# Side-chain swaps in a nanobody against a PEGA domain-containing protein

The target was a PEGA domain-containing protein from Bacteria candidate phyla.

Target sequence: MIAFGGYSLWLASKNKKKVQAFLDQNPNAAKVYIKNKIGALGSGSLGVYSVDGEARNMVMMFSEGTKTGFYLTPGAHTITVGYQKTRASLVYQSVNTTYEPTELEIEVEAYKTYQLSFNEKEEHFDFEEKN

Starting nanobody, numbered sequentially along its chain: QVQLVESGGGSVQPGESLRLSCQASGRTISDFSMAWYRQAPGKQRELVARITSRGSTYYGDSAWGRFTISRDNTRNTVYLQMTSLNVEDTAVYYCNGRPILRGGYSPGEEYWGRGTQVTVSS

Predicted starting complex, target first:
Amino acid sequence: MIAFGGYSLWLASKNKKKVQAFLDQNPNAAKVYIKNKIGALGSGSLGVYSVDGEARNMVMMFSEGTKTGFYLTPGAHTITVGYQKTRASLVYQSVNTTYEPTELEIEVEAYKTYQLSFNEKEEHFDFEEKN
Amino acid sequence: QVQLVESGGGSVQPGESLRLSCQASGRTISDFSMAWYRQAPGKQRELVARITSRGSTYYGDSAWGRFTISRDNTRNTVYLQMTSLNVEDTAVYYCNGRPILRGGYSPGEEYWGRGTQVTVSS
Repeated sequence: MIAFGGYSLWLASKNKKKVQAFLDQNPNAAKVYIKNKIGALGSGSLGVYSVDGEARNMVMMFSEGTKTGFYLTPGAHTITVGYQKTRASLVYQSVNTTYEPTELEIEVEAYKTYQLSFNEKEEHFDFEEKN
Repeated sequence: QVQLVESGGGSVQPGESLRLSCQASGRTISDFSMAWYRQAPGKQRELVARITSRGSTYYGDSAWGRFTISRDNTRNTVYLQMTSLNVEDTAVYYCNGRPILRGGYSPGEEYWGRGTQVTVSS
């Protein structure tokens, strides 16, 4: 089941015109991919709820096939993120876990690409530059 | 590792002021997002104030207009100046810190102090 990732894709699709205008004015923007999980044992969905205090509809979301993400101008940003996971129960039904929204400060460099993910074992968000 | 130690709590009367301090050790906090949270008995912990590594501030609804968060990176300390205190401000106040996430690989880290009690009573 991939229902948890569909909300972010829907938002990225709806904001396409706004995102292109943003990129025209910010050609040096950084790119942040969102890592979701889909597997035989369950799923995990990472959502970005706000950037710098702006509501979700102001987040510069994008879609590239099955990958989603968002753009940021170079520099430091505060983001609000959340994570929800679903795991199959051996006892008869699925278990959903929704983690409390978390505010993170991240710093991005011009033209760079990053990935934002959630470490389910340690229960924290990770941020990694991709080359 | 980072250790956060709060101080400055105590008992005061309504209308009075207190200044809380959070001393960090182990690492400099210049690249940390720092915050104050509070928890009153029987209530969920709530954000009081946050200050980013670049100095931007946010305030929870209960603190807006009365409290000021600040940082002194040279002393590795974060402050909460509280004014016009009322009985609803009675709580344990906690310091929180998160390093800014940047560069190659940054695992999410979060540090909490043990808290300092603030009691406002007439």

All structures and effects on binding were computed, and none has been tested by experiment.

## 1. F32Y/S53G

In the binder, Phe32 of CDR1 grazed target Glu105, while Ser53 of CDR2 hydrogen-bonded to it through both backbone and side chain. The modelled interface deteriorated sharply, and the mutant could not be placed reliably. Loss of the serine hydroxyl may have contributed, although the two swaps were not separated.

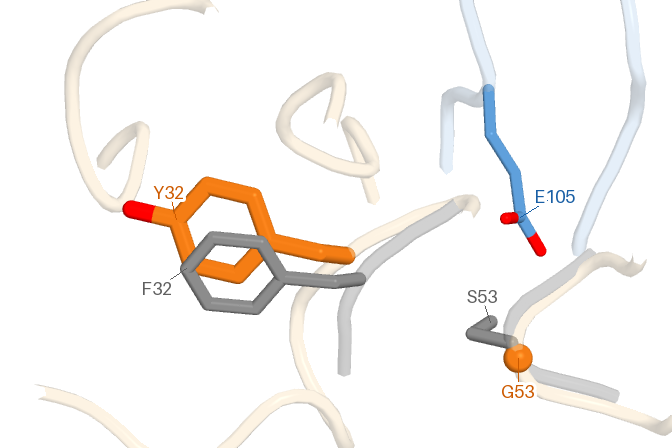
F32Y/S53G overlaid on the parent pose near target Glu105, with old side chains gray, new ones orange and target residues blue. Dashes in these pictures mark polar contacts in a single prediction; the text follows the consensus of the predictions, so the two can differ.

## 2. R98Y/L101V/P107N

These swaps lay in CDR3. Arg98 rested against target Leu104, and Pro107 brushed target residues 124–126. Leu101 nestled against target Leu104, Ile106 and Phe127, its backbone pairing with target Glu105 and Glu107. A large deterioration followed, leaving no dependable model of the complex. The shorter valine plausibly underfilled the hydrophobic patch.

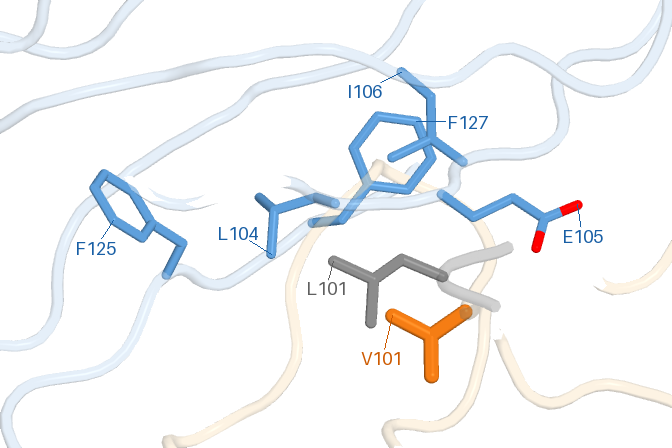
L101V overlaid on the parent pose beside target Leu104, Ile106 and Phe127.

## 3. T52Y/G104N/G108N

Thr52 of CDR2 lightly touched target Thr78 and Glu105. In CDR3, Gly104 and Gly108 formed backbone hydrogen bonds with target Glu129 and Phe125, respectively. The modelled interface deteriorated. In a different pose, Tyr52 met target Thr80, Pro101 and Glu103, but neither asparagine held a steady contact. The tyrosine's gains apparently could not offset the lost pairing along the target strand.

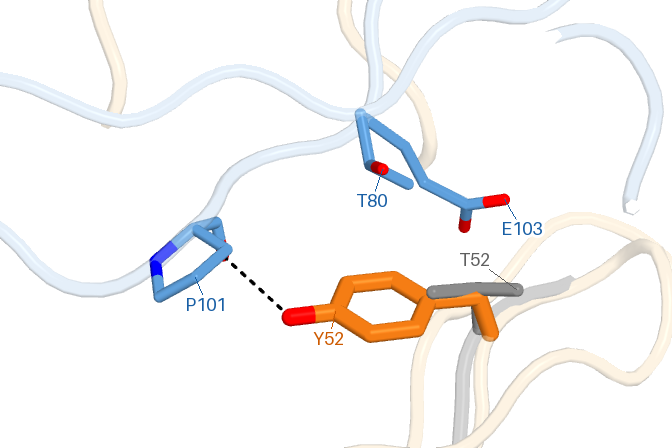
T52Y near target Thr80, Pro101 and Glu103, with the parent overlaid on the mutant pose.

## 4. S33R/R54Y/G108H

Ser33 of CDR1 grazed target Glu105, Arg54 of CDR2 formed a salt bridge with target Glu107, and binder Gly108 paired with target Phe125. This mutant's modelled interface deteriorated markedly. Tyr54 exchanged the salt bridge for contacts with target Thr78 and Glu105, while Arg33 added little. His108 lay against target His124, and binder Tyr105 lost target Asp126. Giving up both a charge pair and strand pairing probably outweighed the new contacts.

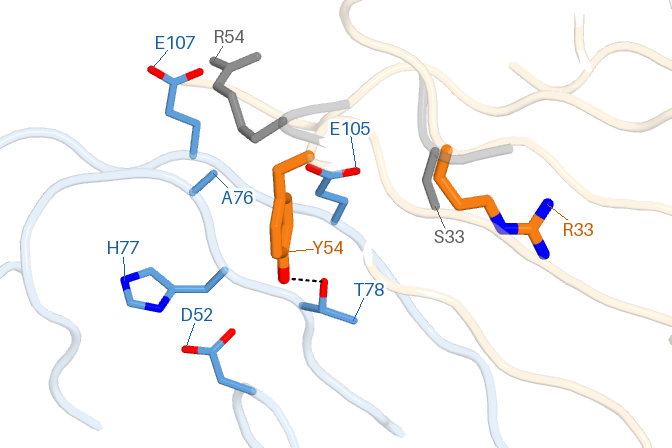
S33R/R54Y with target Thr78, Glu105 and Glu107.

## 5. S33E/S53T/S106T

Binder Ser33 and Ser53 both met target Glu105, and Ser106 of CDR3 paired with the backbone of target Phe127. With these swaps, the modelled interface deteriorated. Thr53 kept its hydrogen bonds, but Glu33 sat near target Glu103 and Glu105, suggesting charge repulsion. Thr106 held no stable contact, and binder Gly104 and Tyr105 lost their partners too.

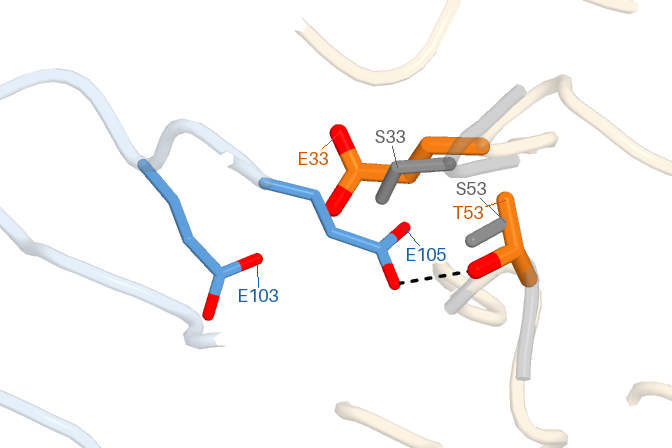
S33E/S53T beside target Glu103 and Glu105.

## 6. L101V/G104T

Binder Leu101 occupied the hydrophobic patch, and Gly104 bonded to the backbone of target Glu129. Deterioration of the modelled interface was severe, and no reliable pose emerged. Valine had now appeared at position 101 in two poor mutants, consistent with a need for leucine's reach, though never as a lone swap.

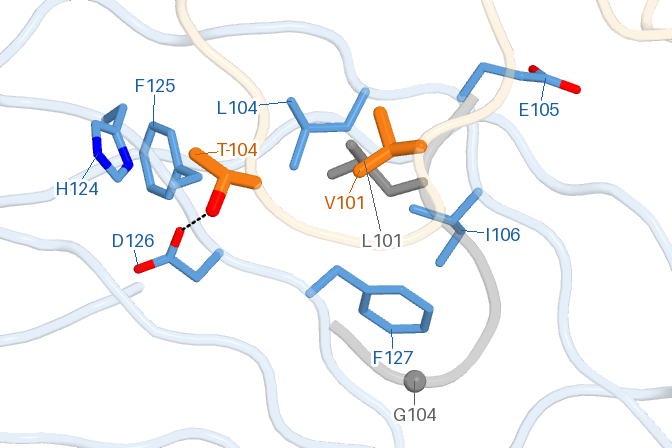
L101V/G104T with target Leu104, Ile106 and Phe127.

## 7. L101F/G104H/P107Y

The same two CDR3 positions, facing the patch and target Glu129, were swapped along with Pro107, which skimmed target residues 124–126. The modelled interface deteriorated greatly. Phenylalanine may have fitted the patch poorly despite being hydrophobic, but the pose was too uncertain to reveal a cause.

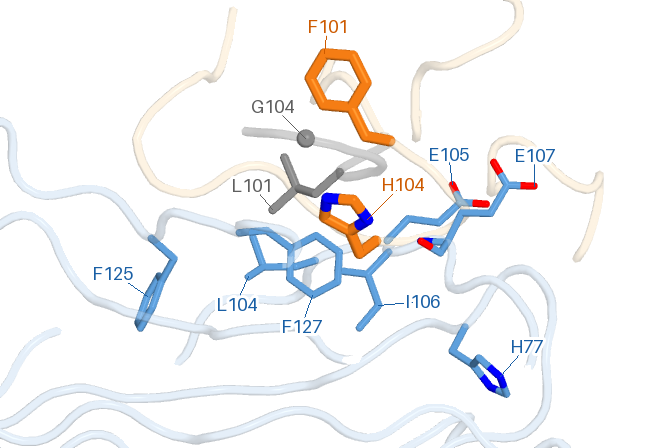
L101F/G104H overlaid on the parent pose near target Leu104, Ile106 and Phe127.

## 8. R50N/Y58K/G108S

In CDR2, Arg50 formed a salt bridge with target Glu103, and Tyr58 leaned on target Thr78. Binder Gly108 held target Phe125 through its backbone alone. The modelled interface improved, and this mutant replaced the starting nanobody as the parent sequence.

Lys58 took over the salt bridge to Glu103, which Asn50 only grazed. Ser108 kept the strand pairing, added a hydrogen bond to the Phe125 backbone and packed against that residue. Binder Ser33 also gained a hydrogen bond to target Glu105, and Pro107 settled against target His124. A small hydroxyl side chain may have secured this end of CDR3 without crowding it, but the gain belonged to the three swaps together.

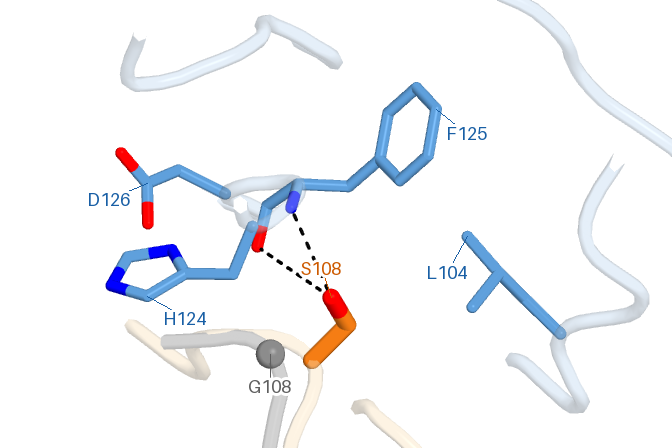
G108S with target Leu104, His124, Phe125 and Asp126.

## 9. S33N/P107Y/S108M

In the new parent sequence, Ser33, Pro107 and Ser108 contacted target Glu105, His124 and Phe125, respectively. Swapping all three made the modelled interface deteriorate steeply, with no trustworthy placement of the binder. Methionine lacks serine's hydroxyl, and the larger side chains may also have hindered close approach.

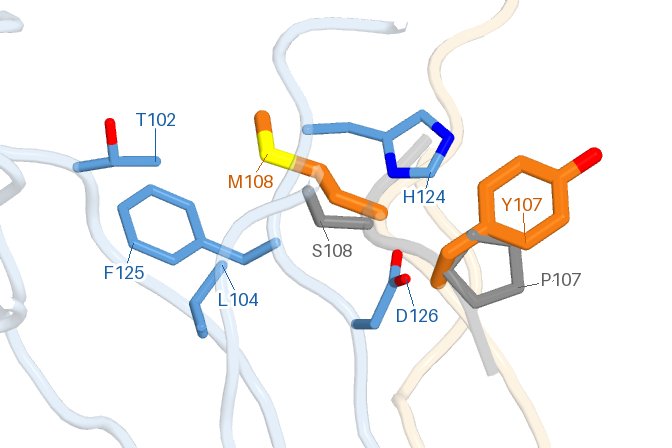
P107Y/S108M near target His124, Phe125 and Asp126.

## 10. S33Y/S108H

The two binder serines hydrogen-bonded to target Glu105 and Phe125. Relative to the parent sequence, the modelled interface deteriorated substantially. Tyr33 bonded to target Glu103, but His108 left Phe125 for target His124, and binder Tyr105 lost target Asp126. The same pattern had accompanied histidine in mutant 4, suggesting that its ring disturbed the strand pairing.

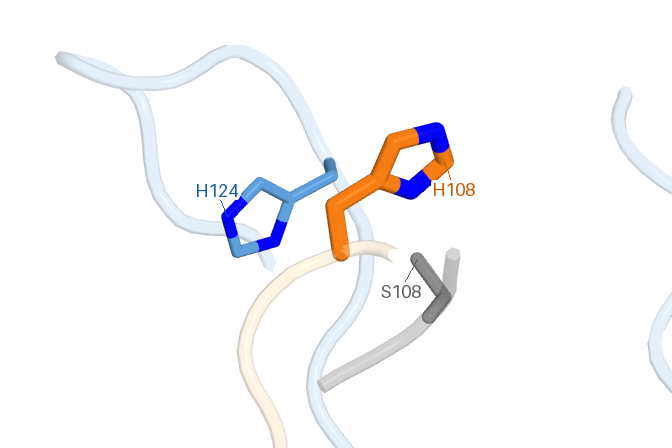
S108H beside target His124, with the parent overlaid on the mutant pose.

## 11. G104K/P107K

In CDR3, Gly104 paired with the backbone of target Glu129, and Pro107 rested on target His124. The swaps improved the modelled interface, and both were carried forward into the parent sequence.

Lys104 retained the backbone bond while adding packing and a salt bridge with Glu129. Lys107 preserved the His124 contact. The new charge pair was the likeliest explanation, although either lysine could have helped by complementing this acidic surface.

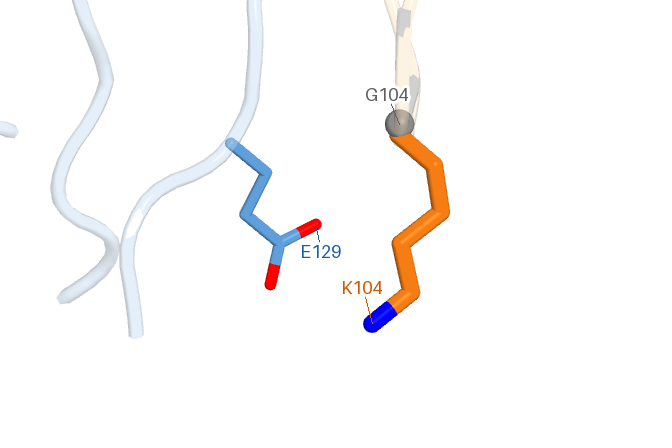
G104K with target Glu129.

## 12. S53D/R102K

Binder Ser53 hydrogen-bonded to target Glu105, while Arg102 of CDR3 lay against target Glu107 in a salt bridge. The modelled interface deteriorated heavily. Asp53 lost the hydrogen bonds and brought negative charge near Glu107, where Lys102 kept only the packing. Binder Lys58 also lost its salt bridge. New bridges from binder Arg98 to target Glu103 and Glu105 apparently could not compensate.

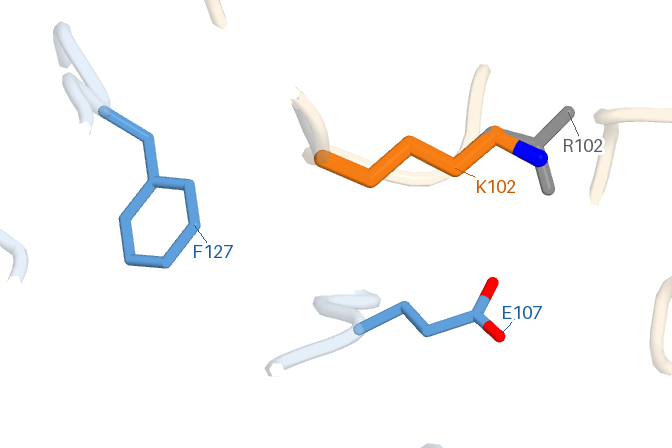
R102K with target Glu107 and Phe127.

## 13. S53P/R98K/G103P

Binder Ser53 bonded to target Glu105, Arg98 bonded to the backbone of target Glu103, and Gly103 of CDR3 brushed target Tyr114 and Glu129. The result was a large deterioration in the modelled interface, with no credible pose. Proline lacks a backbone hydrogen-bond donor and restricts loop shape, so either proline could have been disruptive.

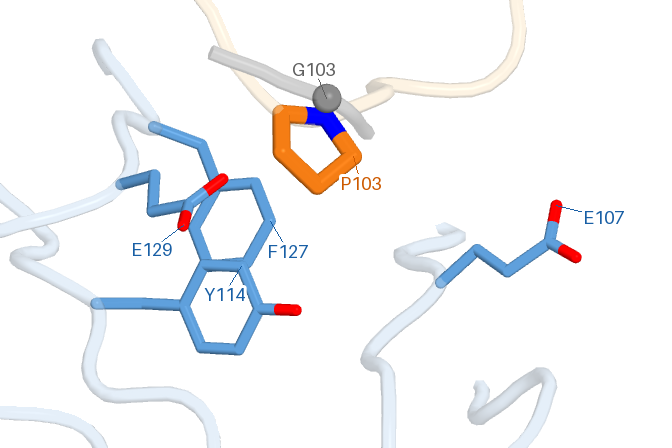
G103P near target Glu107, Tyr114, Phe127 and Glu129.

## 14. L101D/K104R/S108V

Binder Leu101 filled the hydrophobic patch, Lys104 engaged target Glu129, and Ser108 held target Phe125. Here the modelled interface deteriorated sharply. In a shifted pose, Asp101 kept its backbone bonds but lost the packing with target Leu104 and Ile106. Arg104 bridged to target Glu109 instead of Glu129, and Val108 made no lasting contact. Placing a carboxylate against nonpolar residues was probably costly, as was loosening the strand pairing.

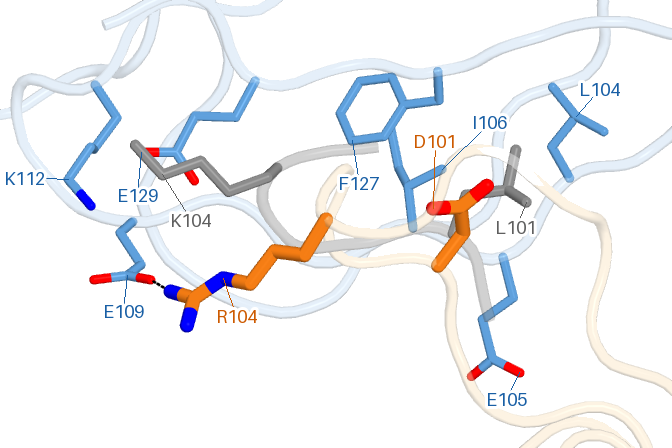
L101D/K104R with target Leu104, Ile106, Glu109, Phe127 and Glu129.

## 15. S53G/I100V

Binder Ser53 hydrogen-bonded to target Glu105, and Ile100 of CDR3 lay across target Glu105, Ile106 and Glu107. Trimming both side chains caused the modelled interface to deteriorate. Gly53 kept only the backbone bond, Val100 reached only Glu105, and binder Ser33 lost its hydrogen bond. These small losses probably added up.

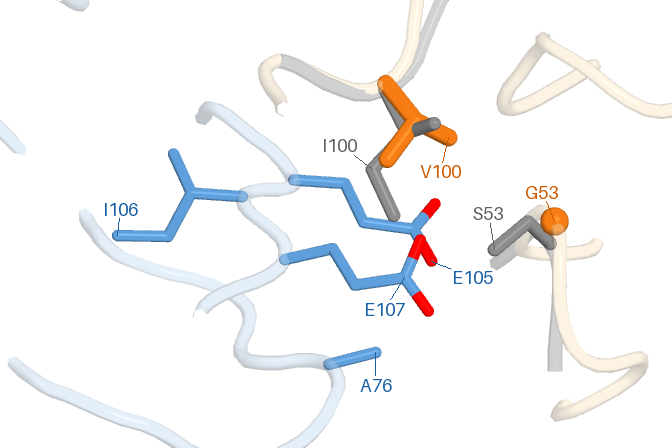
S53G/I100V with target Ala76, Glu105, Ile106 and Glu107.

## Final design and predicted preferences

Mutant 11 was the best design overall. It carried R50N/Y58K/G104K/P107K/G108S, and its confidently modelled interface was greatly improved over that of the starting nanobody.

Final sequence: QVQLVESGGGSVQPGESLRLSCQASGRTISDFSMAWYRQAPGKQRELVANITSRGSTKYGDSAWGRFTISRDNTRNTVYLQMTSLNVEDTAVYYCNGRPILRGKYSKSEEYWGRGTQVTVSS

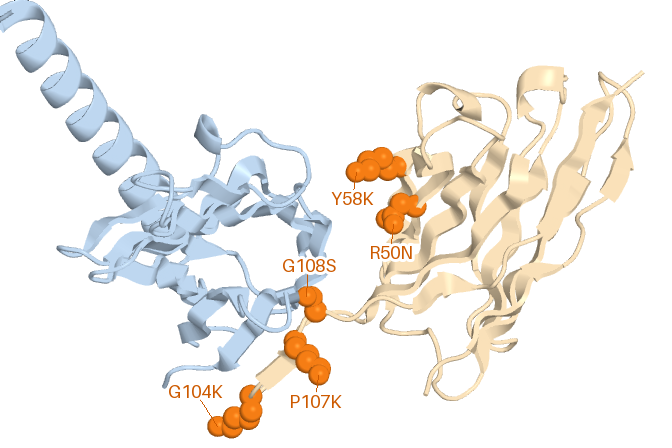
The final complex, with the target pale blue, the binder pale orange and the side chains changed from the start as orange spheres.

The predictions favored a binder whose CDR3 backbone paired with the target's strands: position 101 with target Glu105 and Glu107, and positions 104, 106 and 108 with target Glu129, Phe127 and Phe125. Binder Ile100 and Leu101 supplied aliphatic packing, and Tyr105 held target Asp126. Small hydroxyl side chains suited binder positions 33, 53 and 108. Positive charges met the target's glutamates, with Lys58 at Glu103, Arg54 and Arg102 at Glu107, and Lys104 at Glu129.

Because swaps always came in groups, preferences at single positions remained inferences. Within that limit, the predictions favored avoiding acidic residues at binder positions 33, 53 and 101, shorter side chains at 100 and 101, an aromatic ring at 101, and anything larger than serine at 33 or 108. They favored new side-chain contacts that left the backbone pairing and hydrophobic packing intact.